# Substitutions in a minibinder against a YopX family protein

The target is a YopX family protein from Paenibacillus polymyxa.

Target sequence: MRELKYKFWDREEKRMIGPNLDSERYYIGSYNGLALFDTEREDEDGYTYQMDVEFLQYTGLKDRNGKEAYHKDIVDYEGFLYVIEWDEKNTGFYLAYIRDLHNPESEEHLKGSCITLSTIKSHILEPGKLLLGEDTP

Starting binder sequence: MSVEELIDLALLKAKKKGWKLMGVLFERDPEDENKVKAVIPVFEDENGERHFDSIDIIIDKEEAIKLYEKYMKVVEKQ

A model of the two together, with the target as the first chain:
Amino acid sequence: MRELKYKFWDREEKRMIGPNLDSERYYIGSYNGLALFDTEREDEDGYTYQMDVEFLQYTGLKDRNGKEAYHKDIVDYEGFLYVIEWDEKNTGFYLAYIRDLHNPESEEHLKGSCITLSTIKSHILEPGKLLLGEDTP
Amino acid sequence: MSVEELIDLALLKAKKKGWKLMGVLFERDPEDENKVKAVIPVFEDENGERHFDSIDIIIDKEEAIKLYEKYMKVVEKQ
């Protein structure tokens, strides 16, 4: 059974949070699905502030360098770039070929197990970091 | 046309649409680890969605690093 871990993309601050949260400040709740709360803030009704974040699930797999792979990471598999996406139809992660990303039926997409033979290069939400292989552990 | 001119054209077209440059990715050449086989500017549109504008060209890794450094300065200035 894979570990249930998440990174969180903060849409307000435009930064990645986690996966290791400060447990004295943040907690994950379950009201209408998963939500992330900041105990140092309150909303206009006096309730604990619910953060505007995107949950990015740990795939349960590590890349070839042992780095944990998360939903929407960009990976290099055999010289081509893919985004780790969720297949709603087959209920699993897969590698969406970056050049055909908006075609879910592309024959160029790869099964999720290919993550273990790939190298994490970037993330679709913050792709400003260039990863040329040897420059990234 | 140089690879730099092709990227600058992609940036010009993106700027006219109100898109901003988020980064530049590279596909490495699986047959020659000292080369890349594509340069991929990444843009963000008005809805926050990502667009990948692939330029198929084989260049040395040294040139790719120079292009990366140049265009990351563009990203930082936006």

Every structure and every effect on binding described here is computed rather than measured.

## L25I

Is binder variant L25I predicted to bind more strongly, more weakly or about the same?

Result: More weakly. Binder L25, on the first strand, rests against target L81, and with isoleucine there the complex cannot be modelled reliably. The two side chains are equal in size, so the position of the branch may matter.

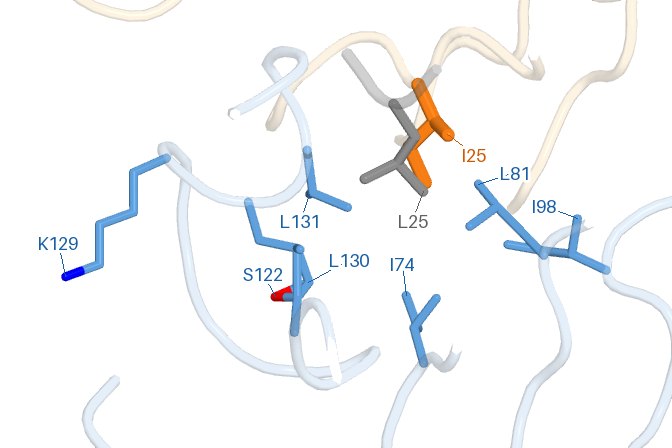
Binder substitution L25I, with the old side chain gray, the new one orange and target residues including I74 and L81 blue. Dashes in these pictures mark polar contacts in a single prediction; the description keeps to bonds found in a majority of the models.

## F26T+E27H+Y68F

Would F26T+E27H+Y68F be expected to compromise the binder's hold?

Result: Yes, severely. In the starting design, binder F26 touches target L132, binder E27 forms a salt bridge with target R99, and binder Y68 hydrogen-bonds to the backbone of target L130. The variant has no dependable model to show which change does the damage.

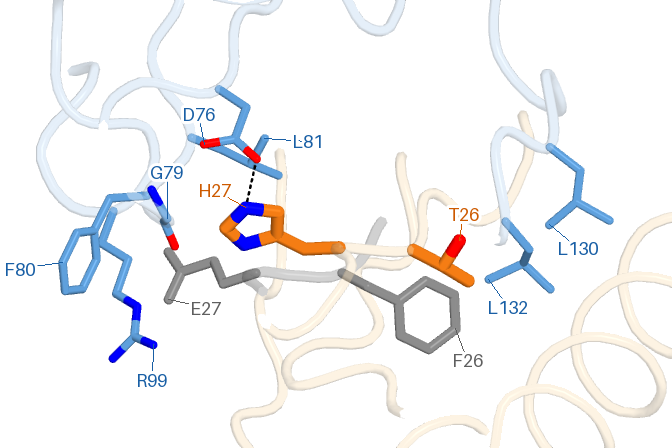
E27H and F26T, with target F80, L81, R99 and L132.

## Y68F

Which word fits the predicted binding of Y68F alone: stronger or weaker?

Result: Neither; about equal. Phenylalanine lacks the hydroxyl that bonds to target L130 and leans on target G128 instead. That hydrogen bond appears dispensable, which casts suspicion on the other two substitutions in the previous variant.

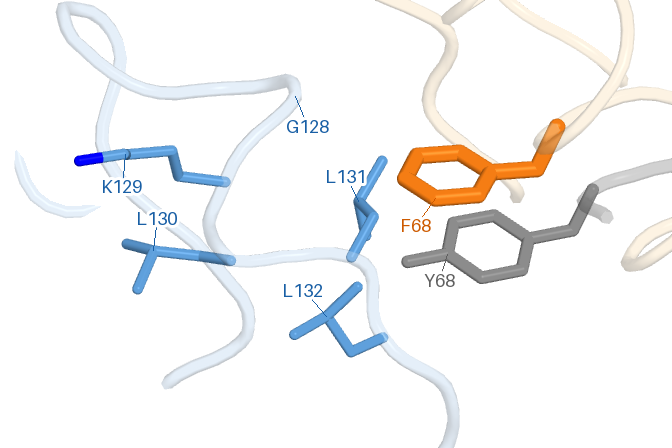
Y68F, with target G128 through L132.

## M22H+R28K+K37L

Where does the prediction place M22H+R28K+K37L: stronger binder, weaker binder or no change?

Result: Much weaker binder. Binder M22 originally lies against target P127, binder R28 pairs with target D76, and binder K37 touches target F80. The variant cannot be placed with confidence, and no single substitution can be blamed.

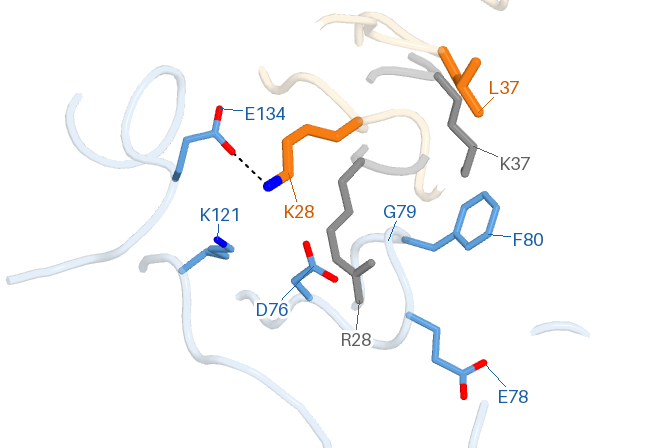
R28K and K37L, with target D76, G79 and F80.

## L25V+F52Y+Y68W

Is L25V+F52Y+Y68W likely to loosen the modelled grip?

Result: Yes. Binder V25 meets target P127 and L130 in place of L81, and binder W68 bonds to the backbone of target G128 in place of L130. Binder Y52 keeps the original ring's contacts with target I98, L101 and I124. Losing leucine may contribute, given L25I, but its effect is not isolated here.

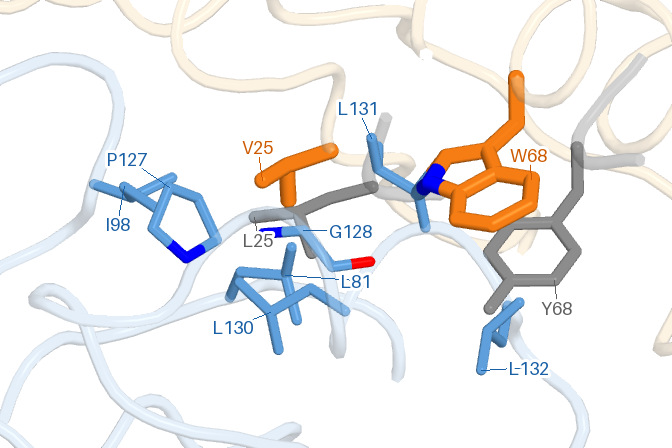
L25V and Y68W, with target L81, P127, G128 and L130.

## R28Y

Is the computed binding of R28Y stronger or weaker?

Result: Neither; about equal. The binder gives up its salt bridge to target D76, and the tyrosine settles against target P137. The new contact may offset the loss, or the bridge may contribute little.

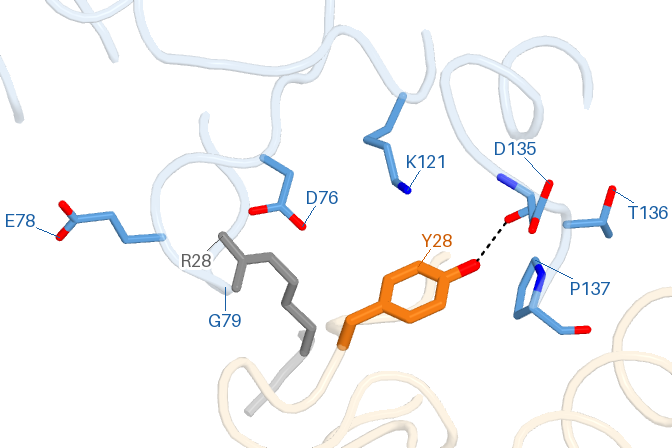
R28Y, with target D76, G79 and P137.

## E27Y

Which prediction suits E27Y: stronger binder, weaker binder or no change?

Result: Weaker binder. Tyrosine trades the salt bridge with target R99 for a hydrogen bond to target D76, and the binder shifts. It gains hydrogen bonds to target H102 and Y97, but binder M22, L25 and R28 lose their packing against target P127, L81 and D76, respectively. The glutamate probably helps hold the first strand in place.

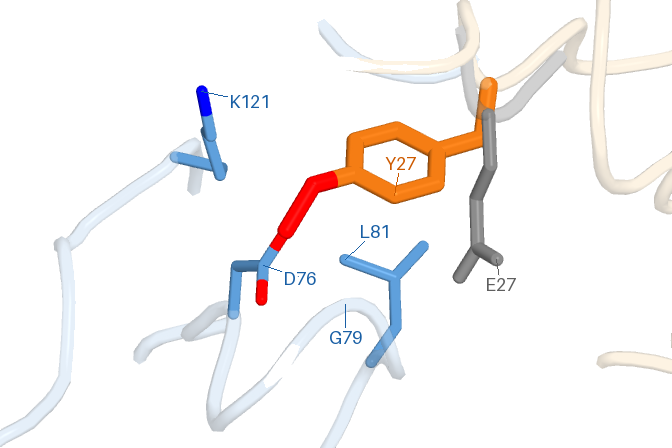
E27Y, with the old binder laid onto the new pose beside target D76, L81 and K121.

## L25S

Would L25S be expected to weaken the hold on the target?

Result: Yes. Serine touches target L131 rather than L81, and binder Y68 loses its bond to target L130, although binder H51 gains contact with target H102. A small polar side chain seems a poor replacement for leucine on this hydrophobic surface. The starting sequence remains the best design so far.

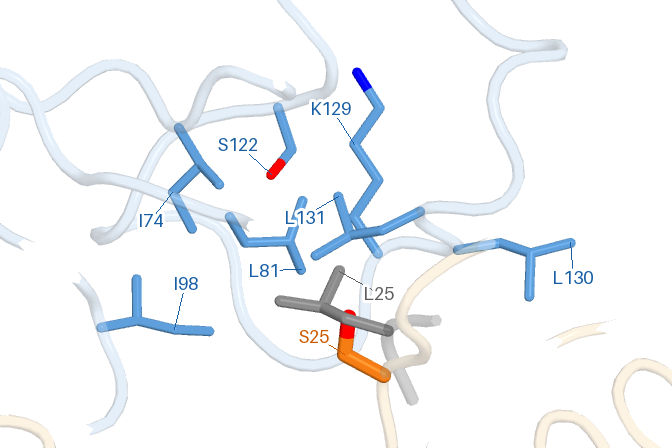
L25S, with target I74, L81 and L131.

## P30L

Stronger or weaker: how is P30L predicted to bind?

Result: Stronger. The proline in this binder loop only grazes target E78, whereas leucine lies against both E78 and G79. Binder K37 also no longer sits close to the positive charge of target R99. Added packing and reduced repulsion could both help, and P30L is carried forward.

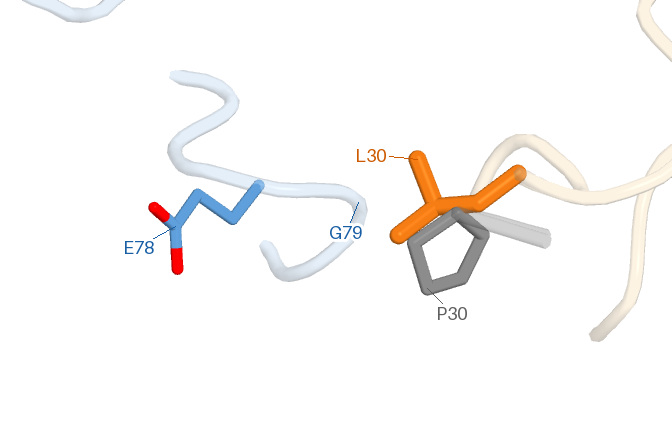
P30L, with target E78 and G79.

## E31K

Does adding E31K give a stronger binder, a weaker binder or no change in the prediction?

Result: A stronger binder. Neither side chain makes a lasting contact with the target, so contacts do not explain the gain. One possibility is that a positive charge suits a binder loop lying near acidic target E78. The best design so far now carries P30L+E31K.

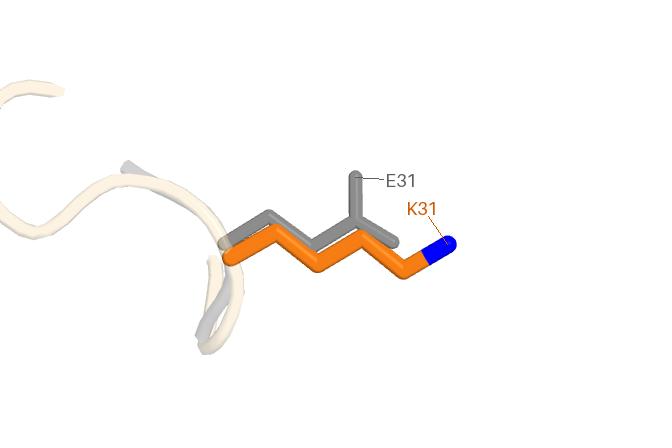
E31K, with no target residue close enough to draw.

## L11I+K37H+I58T

Is L11I+K37H+I58T likely to compromise the computed hold?

Result: Yes. Like the lysine before it, binder H37 touches target F80 and bonds to the backbone of target G79. Binder positions 11 and 58 make no consistent target contact, and binder E27 even gains a bond to the backbone of target L81. The contacts leave the decline unexplained.

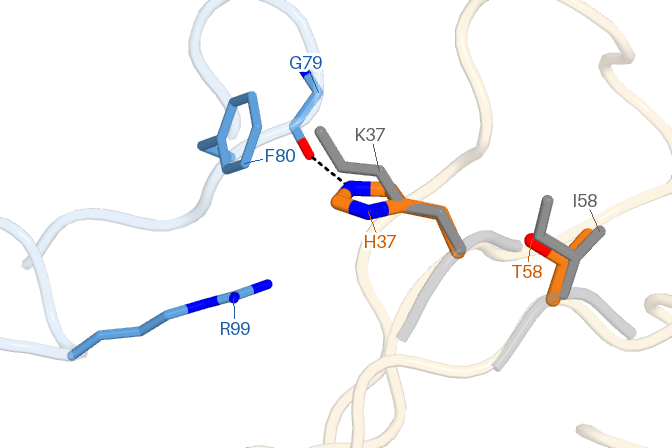
K37H and I58T, with target G79, F80 and R99.

## V24A

Which word describes the modelled binding of V24A: stronger or weaker?

Result: Weaker. Valine and alanine both merely brush the target loop around P127, but binder I40 loses contact with target I98. Valine favors strands more than alanine does, so it may support the binder sheet that presents other side chains.

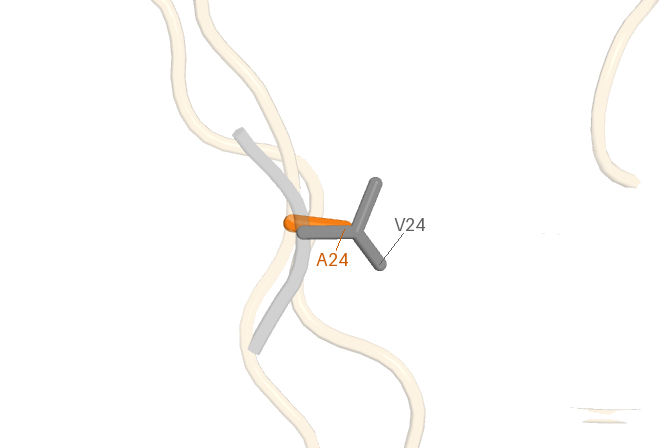
V24A, with no target residue near enough to show.

## I7V+S54A+M72R

How does I7V+S54A+M72R sort by predicted binding: stronger, weaker or unchanged?

Result: Stronger. Binder A54 keeps serine's contact with target R99, binder R72 only skims target G128 where methionine packed, and binder position 7 has no regular target partner. Binder Y68 loses contact with target G128, and binder K20 approaches the like charge of target K14. None of this explains the gain or singles out one substitution. All three join the best design so far.

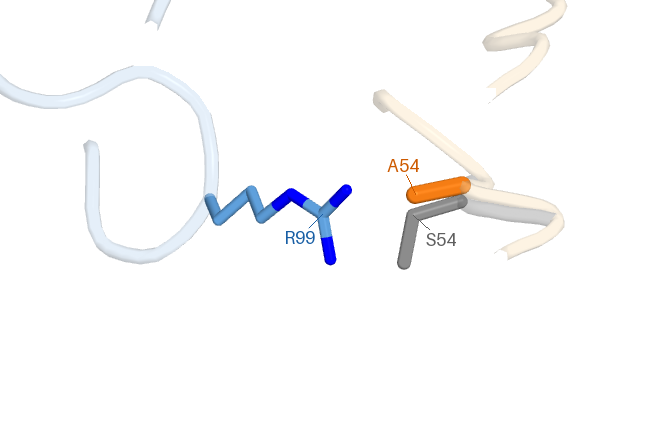
S54A, with target R99.

## L25Y+E49D+R50W

Would L25Y+E49D+R50W be expected to loosen the binder's grip?

Result: Yes, greatly. Binder Y25 retains contact with target I74, L81 and P127 and adds a hydrogen bond to S122, while binder position 49 stays peripheral. Binder W50 adds packing but loses arginine's hydrogen bonds to the backbone of target I124 and L125, and binder V42 parts from target P127. The lost bonds are a plausible cause, though tyrosine's bulk could also matter.

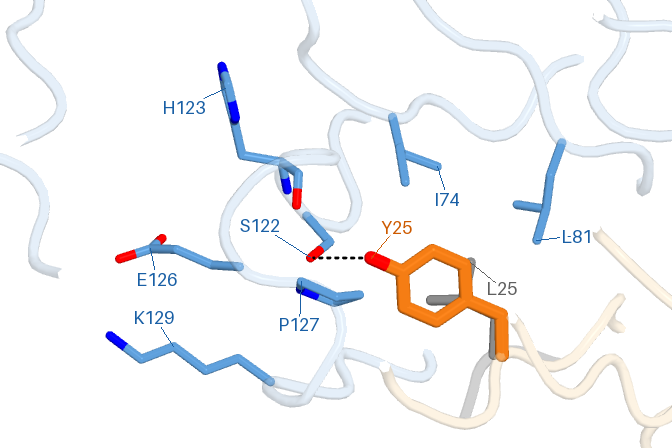
L25Y, with target I74, L81, S122 and P127.

## K37I

Is predicted binding stronger or weaker with K37I?

Result: Much weaker. Isoleucine still touches target F80, which binder E27 now also reaches, while binder L30 loses contact with target G79. These small shifts hardly account for so large a drop. Lysine's reach or charge may matter in ways the contacts do not reveal.

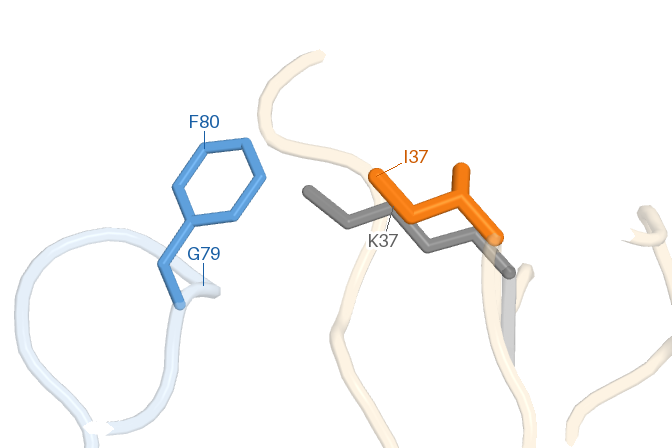
K37I, with target G79 and F80.

## L30F+E49M+D56E

Where does L30F+E49M+D56E fall in the prediction: stronger binder, weaker binder or no change?

Result: Much weaker binder. Binder F30 touches target E78 but no longer G79, and binder I40 separates from target I98. Binder M49 gains packing against target H102, and binder E56 preserves the salt bridge with target R99. The lost packing may be responsible, but the three substitutions cannot be disentangled.

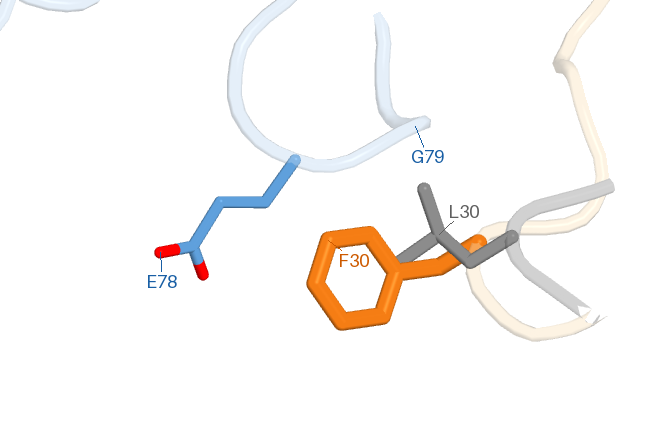
L30F, with target E78 and G79.

## The design with I7V+P30L+E31K+S54A+M72R

The best design overall carries these five substitutions. It has a confidently modelled interface and is predicted to bind far better than the starting design.

Final binder sequence: MSVEELVDLALLKAKKKGWKLMGVLFERDLKDENKVKAVIPVFEDENGERHFDAIDIIIDKEEAIKLYEKYRKVVEKQ

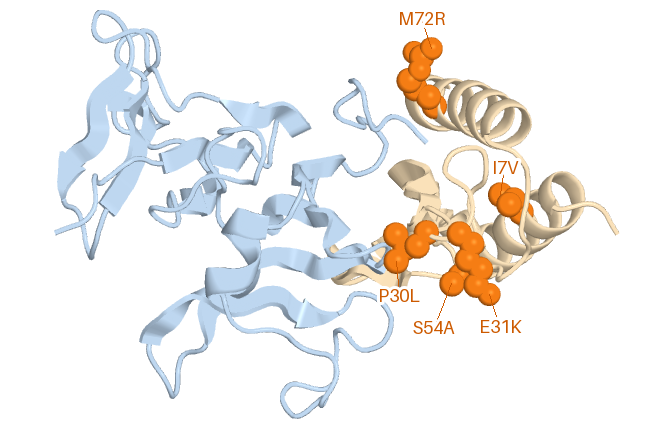
The final complex, with the target pale blue, the binder pale orange and the side chains that differ from the start as orange spheres.

## What this target wants from a binder

The predictions favor a binder sheet that covers the target's hydrophobic patches. Binder L25 meets target I74, L81 and P127, binder M22 and V42 also rest on target P127, and the ring of binder F52 covers target I98, L101 and I124. Polar contacts complete the interface: acidic binder E27 and D56 pair with target R99, and binder R50 bonds to the backbone of target I124 and L125. Among these binder residues, single substitutions directly support only L25 and E27.

The predictions also favor valine at binder position 24, leucine at 30, and lysine at 31 and 37, with I7V+S54A+M72R supported as a group. Binder positions 28 and 68 are more forgiving, accepting tyrosine and phenylalanine, respectively.

The binder substitutions to avoid, by the same predictions, are isoleucine or serine at 25, tyrosine at 27, alanine at 24 and especially isoleucine at 37. Large aromatic rings at 30 and 50 are suspect too, though they appear only alongside other substitutions.